# Side-chain swaps in an antibody Fv against a DUF1659 protein

The target was a DUF1659 domain-containing protein from Synergistales.

Target sequence: MASYIPVQSRLNIRVQVGTDAEGKPVLANLNIRDIDPAATAEAIASVTQAIGSLLAYPVVDTYKIDTDELDTAA

Starting Fv, numbered sequentially along each chain: VH: QVQLVQSGAEVKKPGASVKVSCKASGYPLTFAYTHWVRQAPGQGLEWMGETLAFLGMETYNEKFKGKATMTRDTSTSTAYMELSSLRSEDTAVYYCTIELLLPNLLLYWGQGTLVTVSS VL: DIVMTQTPLSLSVTPGQPASISCRSSQSLLDSDDYSLLEWYLQKPGQSPKLLIYKAFRRDSGVPDRFSGSGSGTGFTLKISRVEAEDVGVYYCFQDMYLRFTFGGGTKLEIK

Predicted structure:
Amino acid sequence: MASYIPVQSRLNIRVQVGTDAEGKPVLANLNIRDIDPAATAEAIASVTQAIGSLLAYPVVDTYKIDTDELDTAA
Amino acid sequence: QVQLVQSGAEVKKPGASVKVSCKASGYPLTFAYTHWVRQAPGQGLEWMGETLAFLGMETYNEKFKGKATMTRDTSTSTAYMELSSLRSEDTAVYYCTIELLLPNLLLYWGQGTLVTVSS
Amino acid sequence: DIVMTQTPLSLSVTPGQPASISCRSSQSLLDSDDYSLLEWYLQKPGQSPKLLIYKAFRRDSGVPDRFSGSGSGTGFTLKISRVEAEDVGVYYCFQDMYLRFTFGGGTKLEIK
Repeated sequence: MASYIPVQSRLNIRVQVGTDAEGKPVLANLNIRDIDPAATAEAIASVTQAIGSLLAYPVVDTYKIDTDELDTAA
Repeated sequence: QVQLVQSGAEVKKPGASVKVSCKASGYPLTFAYTHWVRQAPGQGLEWMGETLAFLGMETYNEKFKGKATMTRDTSTSTAYMELSSLRSEDTAVYYCTIELLLPNLLLYWGQGTLVTVSS
Repeated sequence: DIVMTQTPLSLSVTPGQPASISCRSSQSLLDSDDYSLLEWYLQKPGQSPKLLIYKAFRRDSGVPDRFSGSGSGTGFTLKISRVEAEDVGVYYCFQDMYLRFTFGGGTKLEIK
């Protein structure tokens, strides 16, 4: 039976820092390494809101990015 | 702009401890990773670990777990790194660096603190 | 852990001539946006390291355009189109993609 073993997790939080000449948002990436792989969506949403408020940039979206090792042991 | 000023050089005997400080200005320490990097005489750069103050997160290079302790005081915008049970091979220049959370993840470096361990 | 291997260990260059320094990582440094999270630093004698290049090819503010970075994934090159006396020092590549950040062993640049 194959399984995934968690290796690391991080957050990528995108915030709007401006607008380009065509009216499209200019985004910046905010990366937080070493988060708990089991962190709840509620905890992540809370952290994301806090960051957006403190930096005074609107949060556009937030991704939790998980890296897993594929274990192919029988 | 962002500036990091470290505490002065230290001379210690084996078995002692030392605490190096790193005062940041021009950017809140809360919203940056603070890294510590060492450079032994004539050697390259070696990452020791990092902290992220607003989440209370710390990550140590395995080599320095139990040896180094990284703390901070956000009210004084100062990061600290303490080395325990000093040995002669701990003689090095210790740098603090700041990695900004917002775009380009730029690193800013302190001037370095020479720690000399000798009998 | 990621191993960063720099070559050469040292080089002597006549002023005005080009220089090239290589860095190879044991694992790909590409992030989800297809940028390589590889940086180049210069440590001049008696100074702290200073950032030259980030994301493999982007120059930091104030870095002369004679410095250029290239490469992707696992292989990277720093080029100096015309070496000047002020370029003397040790050049390091650095990765921050994985939990353990690592530096290459350094390349010492000297004037011949």

All structures and effects were computed rather than measured, with each effect reflecting how a predicted interface was rated.

## Heavy Glu99 to Asp

Swapping heavy Glu99 to Asp in CDR-H3 had a large negative predicted effect. Glutamate had formed a salt bridge with target Arg33, whereas the mutant could not be placed reliably on the target. Aspartate keeps the charge but is one methylene shorter, so reach probably mattered. The starting design remained the current lead.

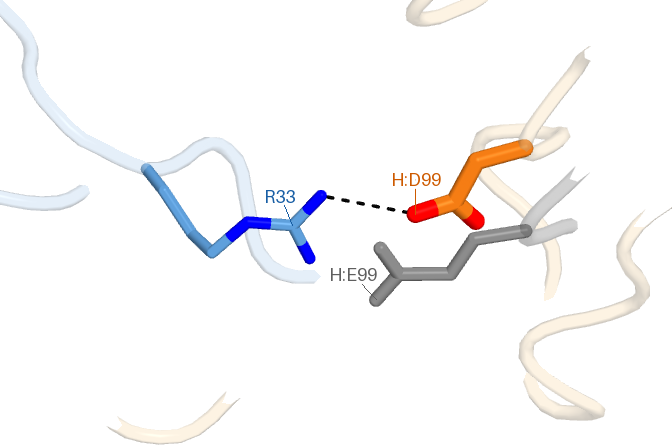
Heavy Glu99 to Asp beside target Arg33, with the old side chain gray, the new one orange and the target blue. Throughout, dashed lines are the polar contacts of just the one model drawn; some don't hold up in repeat predictions, and the text doesn't count them.

## Light Leu99 to Ser

For light Leu99 to Ser in CDR-L3, the predicted effect was positive. Leucine had rested against Gln8 on a target strand, and serine hydrogen-bonded to it instead. A small polar partner apparently suited that glutamine better, and this mutant became the current lead.

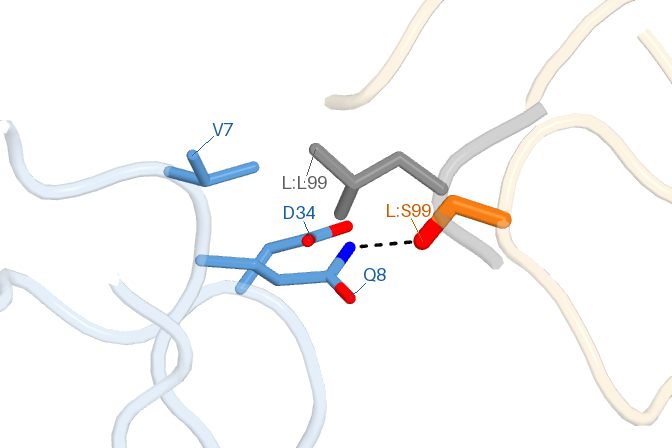
Light Leu99 to Ser with target Val7, Gln8 and Asp34.

## Heavy Asn104 to Leu

Heavy Asn104 to Leu in CDR-H3 came out negative in the prediction. Asparagine had hydrogen-bonded to the backbone of target Asn31. A leucine side chain cannot do that, which may explain why no dependable binding arrangement emerged.

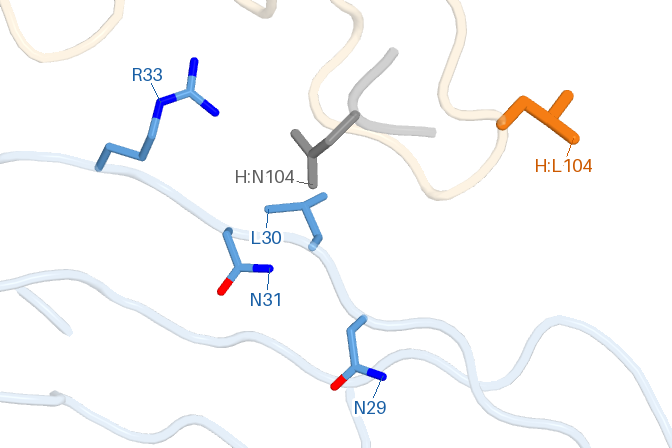
Heavy Asn104 to Leu, overlaid on the earlier design's pose, with target Asn29, Leu30, Asn31 and Arg33.

## Heavy Leu52 to Ile and heavy Leu102 to Lys

Together, heavy Leu52 to Ile in CDR-H2 and heavy Leu102 to Lys in CDR-H3 had a strongly negative predicted effect. The first leucine had contacted target Ile32, and the second target Ala28 and Tyr57. The mutant's placement was uncertain. Altered branching or a charge on a nonpolar surface could each have been responsible.

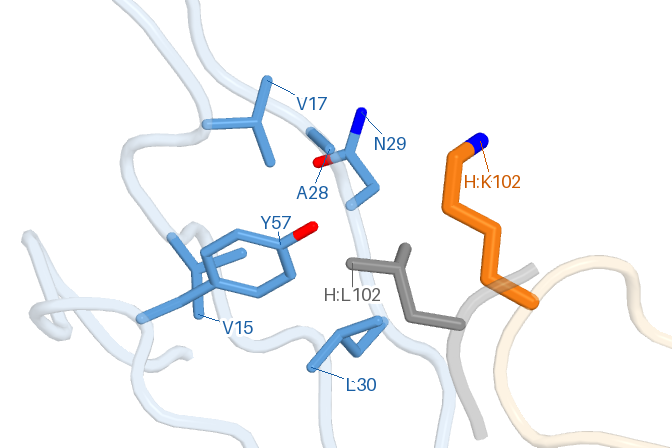
Heavy Leu102 to Lys near target Ala28, Leu30 and Tyr57.

## Heavy His35 to Phe and heavy Phe54 to Glu

The predicted effect of heavy His35 to Phe in CDR-H1 with heavy Phe54 to Glu in CDR-H2 was large and negative. Histidine had only grazed target Arg33, while heavy Phe54 had lain against the target's helical Ile51 and Leu54. No convincing complex was obtained. A carboxylate plausibly suited that hydrophobic helix poorly, but the swaps were not separated.

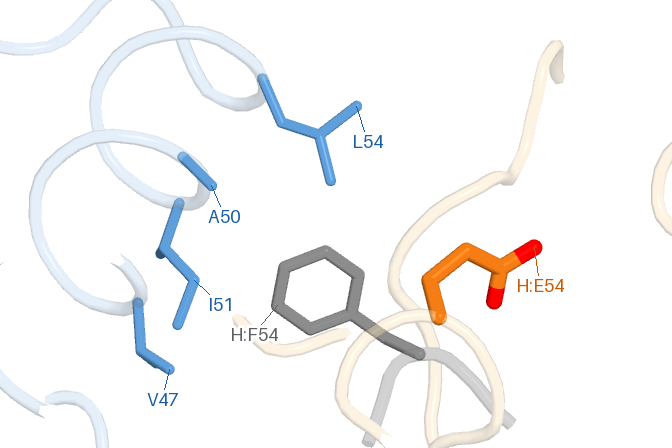
Heavy Phe54 to Glu with target Val47, Ala50, Ile51 and Leu54.

## Heavy His35 to Asn

Changing heavy His35 to Asn gave a negative predicted effect. The mutant lacked a trustworthy pose, which histidine's marginal contact with target Arg33 did not explain. The ring may have helped support the surrounding loops.

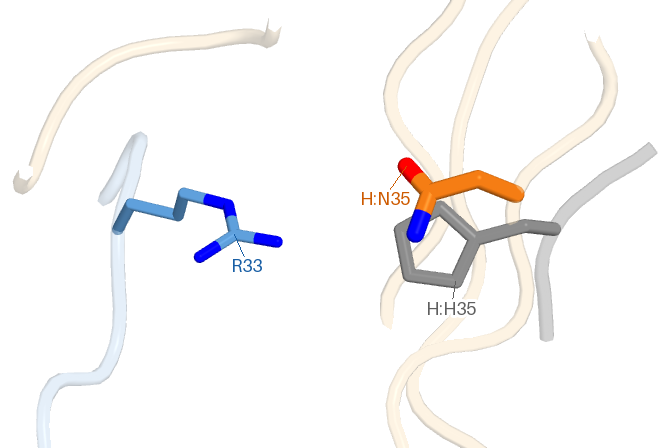
Heavy His35 to Asn beside target Arg33.

## Light Ser32 to Ile

Light Ser32 to Ile in CDR-L1 produced a positive predicted effect. Serine had made no consistent contact, and isoleucine only brushed target Arg10 and Ile65. Nearby, light Asp31 gained a salt bridge to target Arg10, and light Tyr98 gained packing against that arginine and a backbone hydrogen bond to target Gln8. Light Ser99 lost its bond to that glutamine. The benefit thus seemed largely indirect, and the swap joined the current lead.

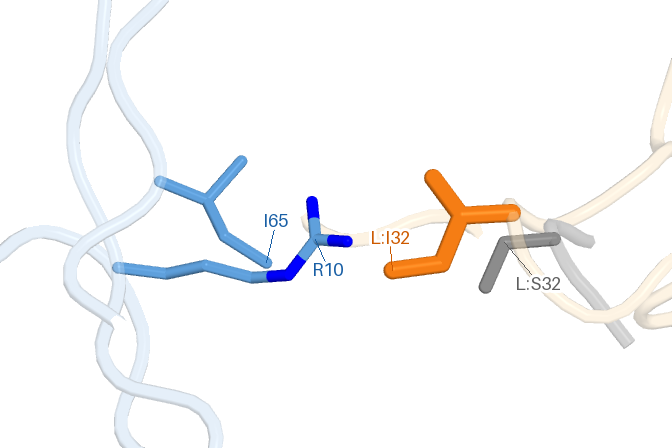
Light Ser32 to Ile with target Arg10 and Ile65.

## Heavy Leu52 to Val

With heavy Leu52 to Val, the predicted effect was strongly negative. The shorter valine failed to keep leucine's contact with target Ile32, which heavy Phe54 picked up. Heavy Leu55 lost target Val47, heavy Met57 lost target Ile35, and light Tyr98 lost its backbone bond to target Gln8. Leucine's particular shape probably helped seat CDR-H2.

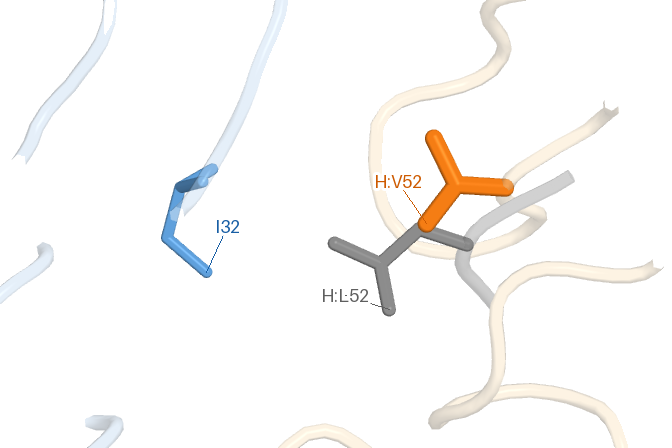
Heavy Leu52 to Val beside target Ile32.

## Heavy Met57 to Lys

The swap of heavy Met57 to Lys in CDR-H2 had a negative predicted effect. Methionine had lain against target Asp34 and Ile35. Lysine kept only the first contact, adding hydrogen bonds to the backbone of target Arg33 and Asp34. Light Ile32, Asp33 and Ser99 gained contacts, but light Tyr98 lost its hold on target Gln8, Arg10 and Asn31. The new bonds apparently did not repay the lost packing.

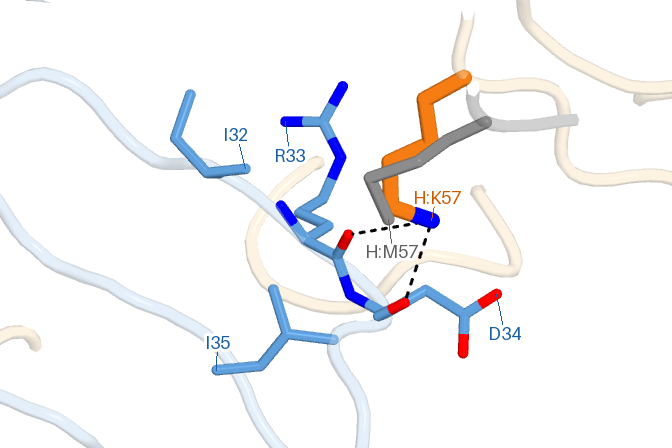
Heavy Met57 to Lys with target Ile32, Arg33, Asp34 and Ile35.

## Heavy Leu102 to Thr

Heavy Leu102 to Thr was strongly negative in its predicted effect. In the current lead, leucine spanned target Ala28, Leu30, Leu55 and Tyr57, while the mutant had no well-defined placement. Threonine was probably too short and polar for this patch. The earlier lysine mutant was also consistent with a need for hydrophobic packing here.

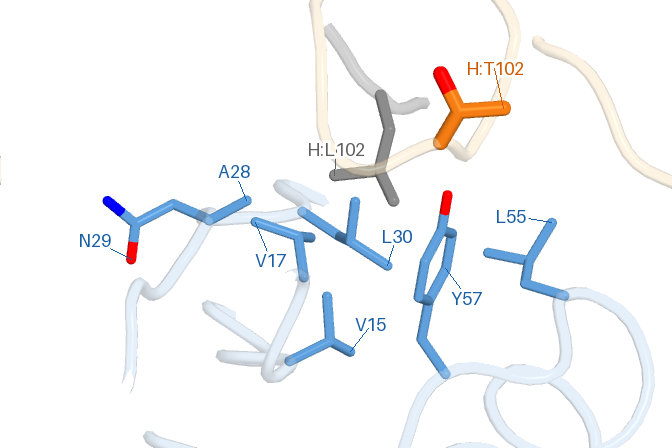
Heavy Leu102 to Thr near target Ala28, Leu30, Leu55 and Tyr57.

## Heavy Phe54 to Arg and light Tyr98 to Met

Pairing heavy Phe54 to Arg with light Tyr98 to Met in CDR-L3 gave a negative predicted effect. Arginine lost phenylalanine's contact with target Ile51 and found no stable replacement. Tyrosine had engaged target Gln8, Arg10, Asn31 and Arg33, whereas methionine merely skimmed target Val7 and Gln8. Losing either ring could have outweighed the packing gained between light Ile32 and target Ile65.

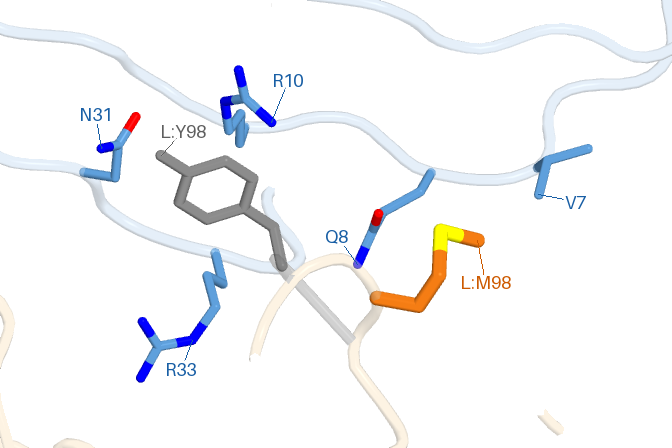
Light Tyr98 to Met with target Val7, Gln8, Arg10, Asn31 and Arg33.

## Heavy Leu101 to Phe

For heavy Leu101 to Phe in CDR-H3, the prediction showed a large negative effect. Leucine had scarcely reached target Leu30 and Ile32, while phenylalanine pressed against both, plus target Ile51 and Leu55. However, the backbone-mediated bonds from heavy Asn104 to target Asn31 and from light Tyr98 to target Gln8 disappeared. The added bulk may have pushed these partners out of alignment.

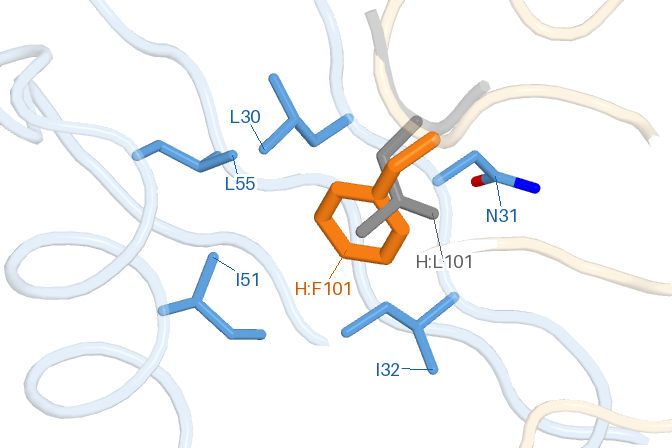
Heavy Leu101 to Phe with target Leu30, Asn31, Ile32, Ile51 and Leu55.

## Heavy Leu52 to Tyr

Swapping heavy Leu52 to Tyr had a strongly negative predicted effect. Tyrosine preserved the contact with target Ile32, but heavy Met57 lost target Ile35, as it had with valine. That loss alone hardly explained the size of the effect, though penalties for both smaller and larger residues suggested a tight steric requirement.

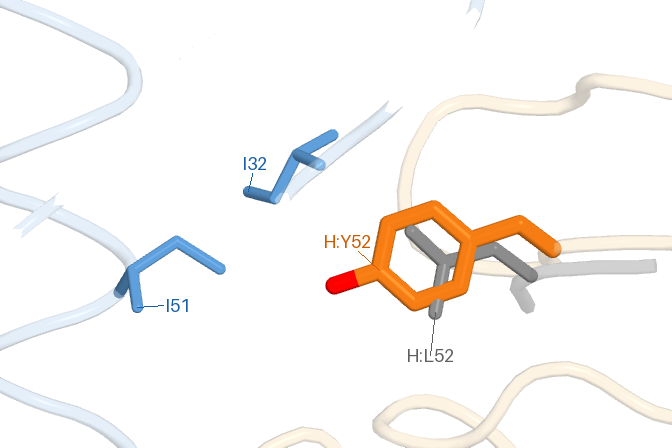
Heavy Leu52 to Tyr with target Ile32 and Ile51.

## Heavy Phe54 to Tyr and light Phe101 to Leu

Combining heavy Phe54 to Tyr with light Phe101 to Leu in CDR-L3 yielded a positive predicted effect. Tyrosine kept the contact with target Ile51, added target Ala50 and Leu54, and hydrogen-bonded to that alanine's backbone. Light Leu101 lay against target Arg33, as phenylalanine had.

Heavy Leu55 took over target Ile32 from heavy Leu52, heavy Asn104 met target Leu30, and light Asp31 bonded to target Asn12. Light Tyr98 lost its bond to target Gln8 and its packing against target Arg10. Adding a hydroxyl while retaining the ring plausibly helped, but neither swap was tested alone. Both entered the current lead.

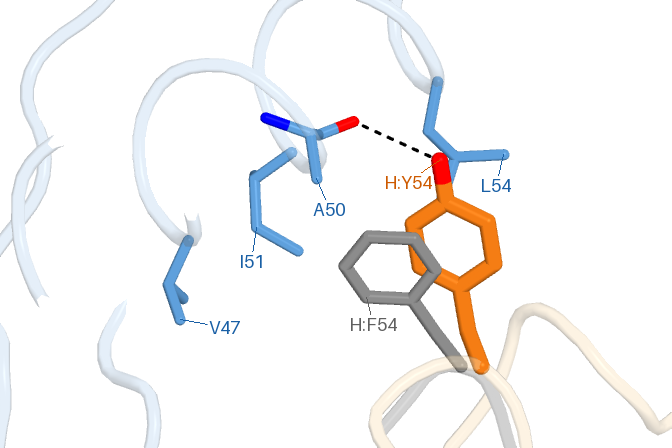
Heavy Phe54 to Tyr with target Val47, Ala50, Ile51 and Leu54.

## Light Leu37 to Tyr

The predicted effect of light Leu37 to Tyr in CDR-L1 was negative. A faint contact with target Asn31 gave way to one with target Asn29, and light Asp96 gained a backbone hydrogen bond to target Arg33. These changes did not explain the result.

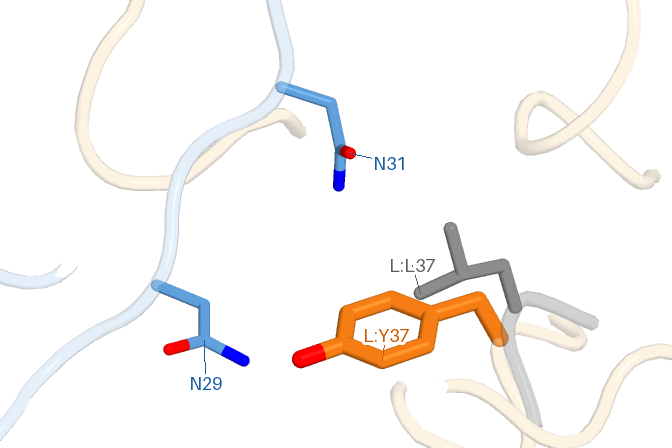
Light Leu37 to Tyr with target Asn29 and Asn31.

## The final design and what the predictions favored

The best design carried heavy Phe54 to Tyr, light Ser32 to Ile, light Leu99 to Ser and light Phe101 to Leu. Relative to the start, their combined predicted effect was large and positive, and the interface was modelled with confidence.

Final Fv: VH: QVQLVQSGAEVKKPGASVKVSCKASGYPLTFAYTHWVRQAPGQGLEWMGETLAYLGMETYNEKFKGKATMTRDTSTSTAYMELSSLRSEDTAVYYCTIELLLPNLLLYWGQGTLVTVSS VL: DIVMTQTPLSLSVTPGQPASISCRSSQSLLDIDDYSLLEWYLQKPGQSPKLLIYKAFRRDSGVPDRFSGSGSGTGFTLKISRVEAEDVGVYYCFQDMYSRLTFGGGTKLEIK

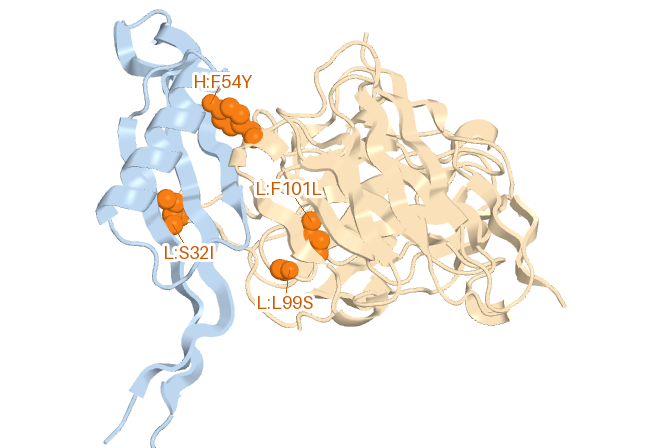
The final complex, with the target pale blue, the binder pale orange and side chains differing from the start as orange spheres.

Around target Arg33, the predictions favored acids with enough reach: heavy Glu50, heavy Glu99 and light Asp96 formed salt bridges, flanked by heavy Tyr33 and light Leu101. The target's nonpolar surface was best matched by heavy Leu55, Met57 and Leu102, with an aromatic residue at heavy 54 against the helix. Heavy Asn104 supplied a polar link to the target backbone. Along the target strands, the favored light chain offered acidic Asp31 to target Arg10, hydrophobic Ile32 to target Tyr63 and Ile65, and small, polar Ser99 to target Gln8.

The predictions disfavored shortening heavy Glu99, resizing heavy Leu52, enlarging heavy Leu101 or light Leu37, and replacing heavy His35 or Asn104. Polar or charged residues at heavy 57 and 102 also fared poorly, as did charges at heavy 54, though those appeared only in paired swaps. Extra contacts alone did not ensure stronger predicted binding.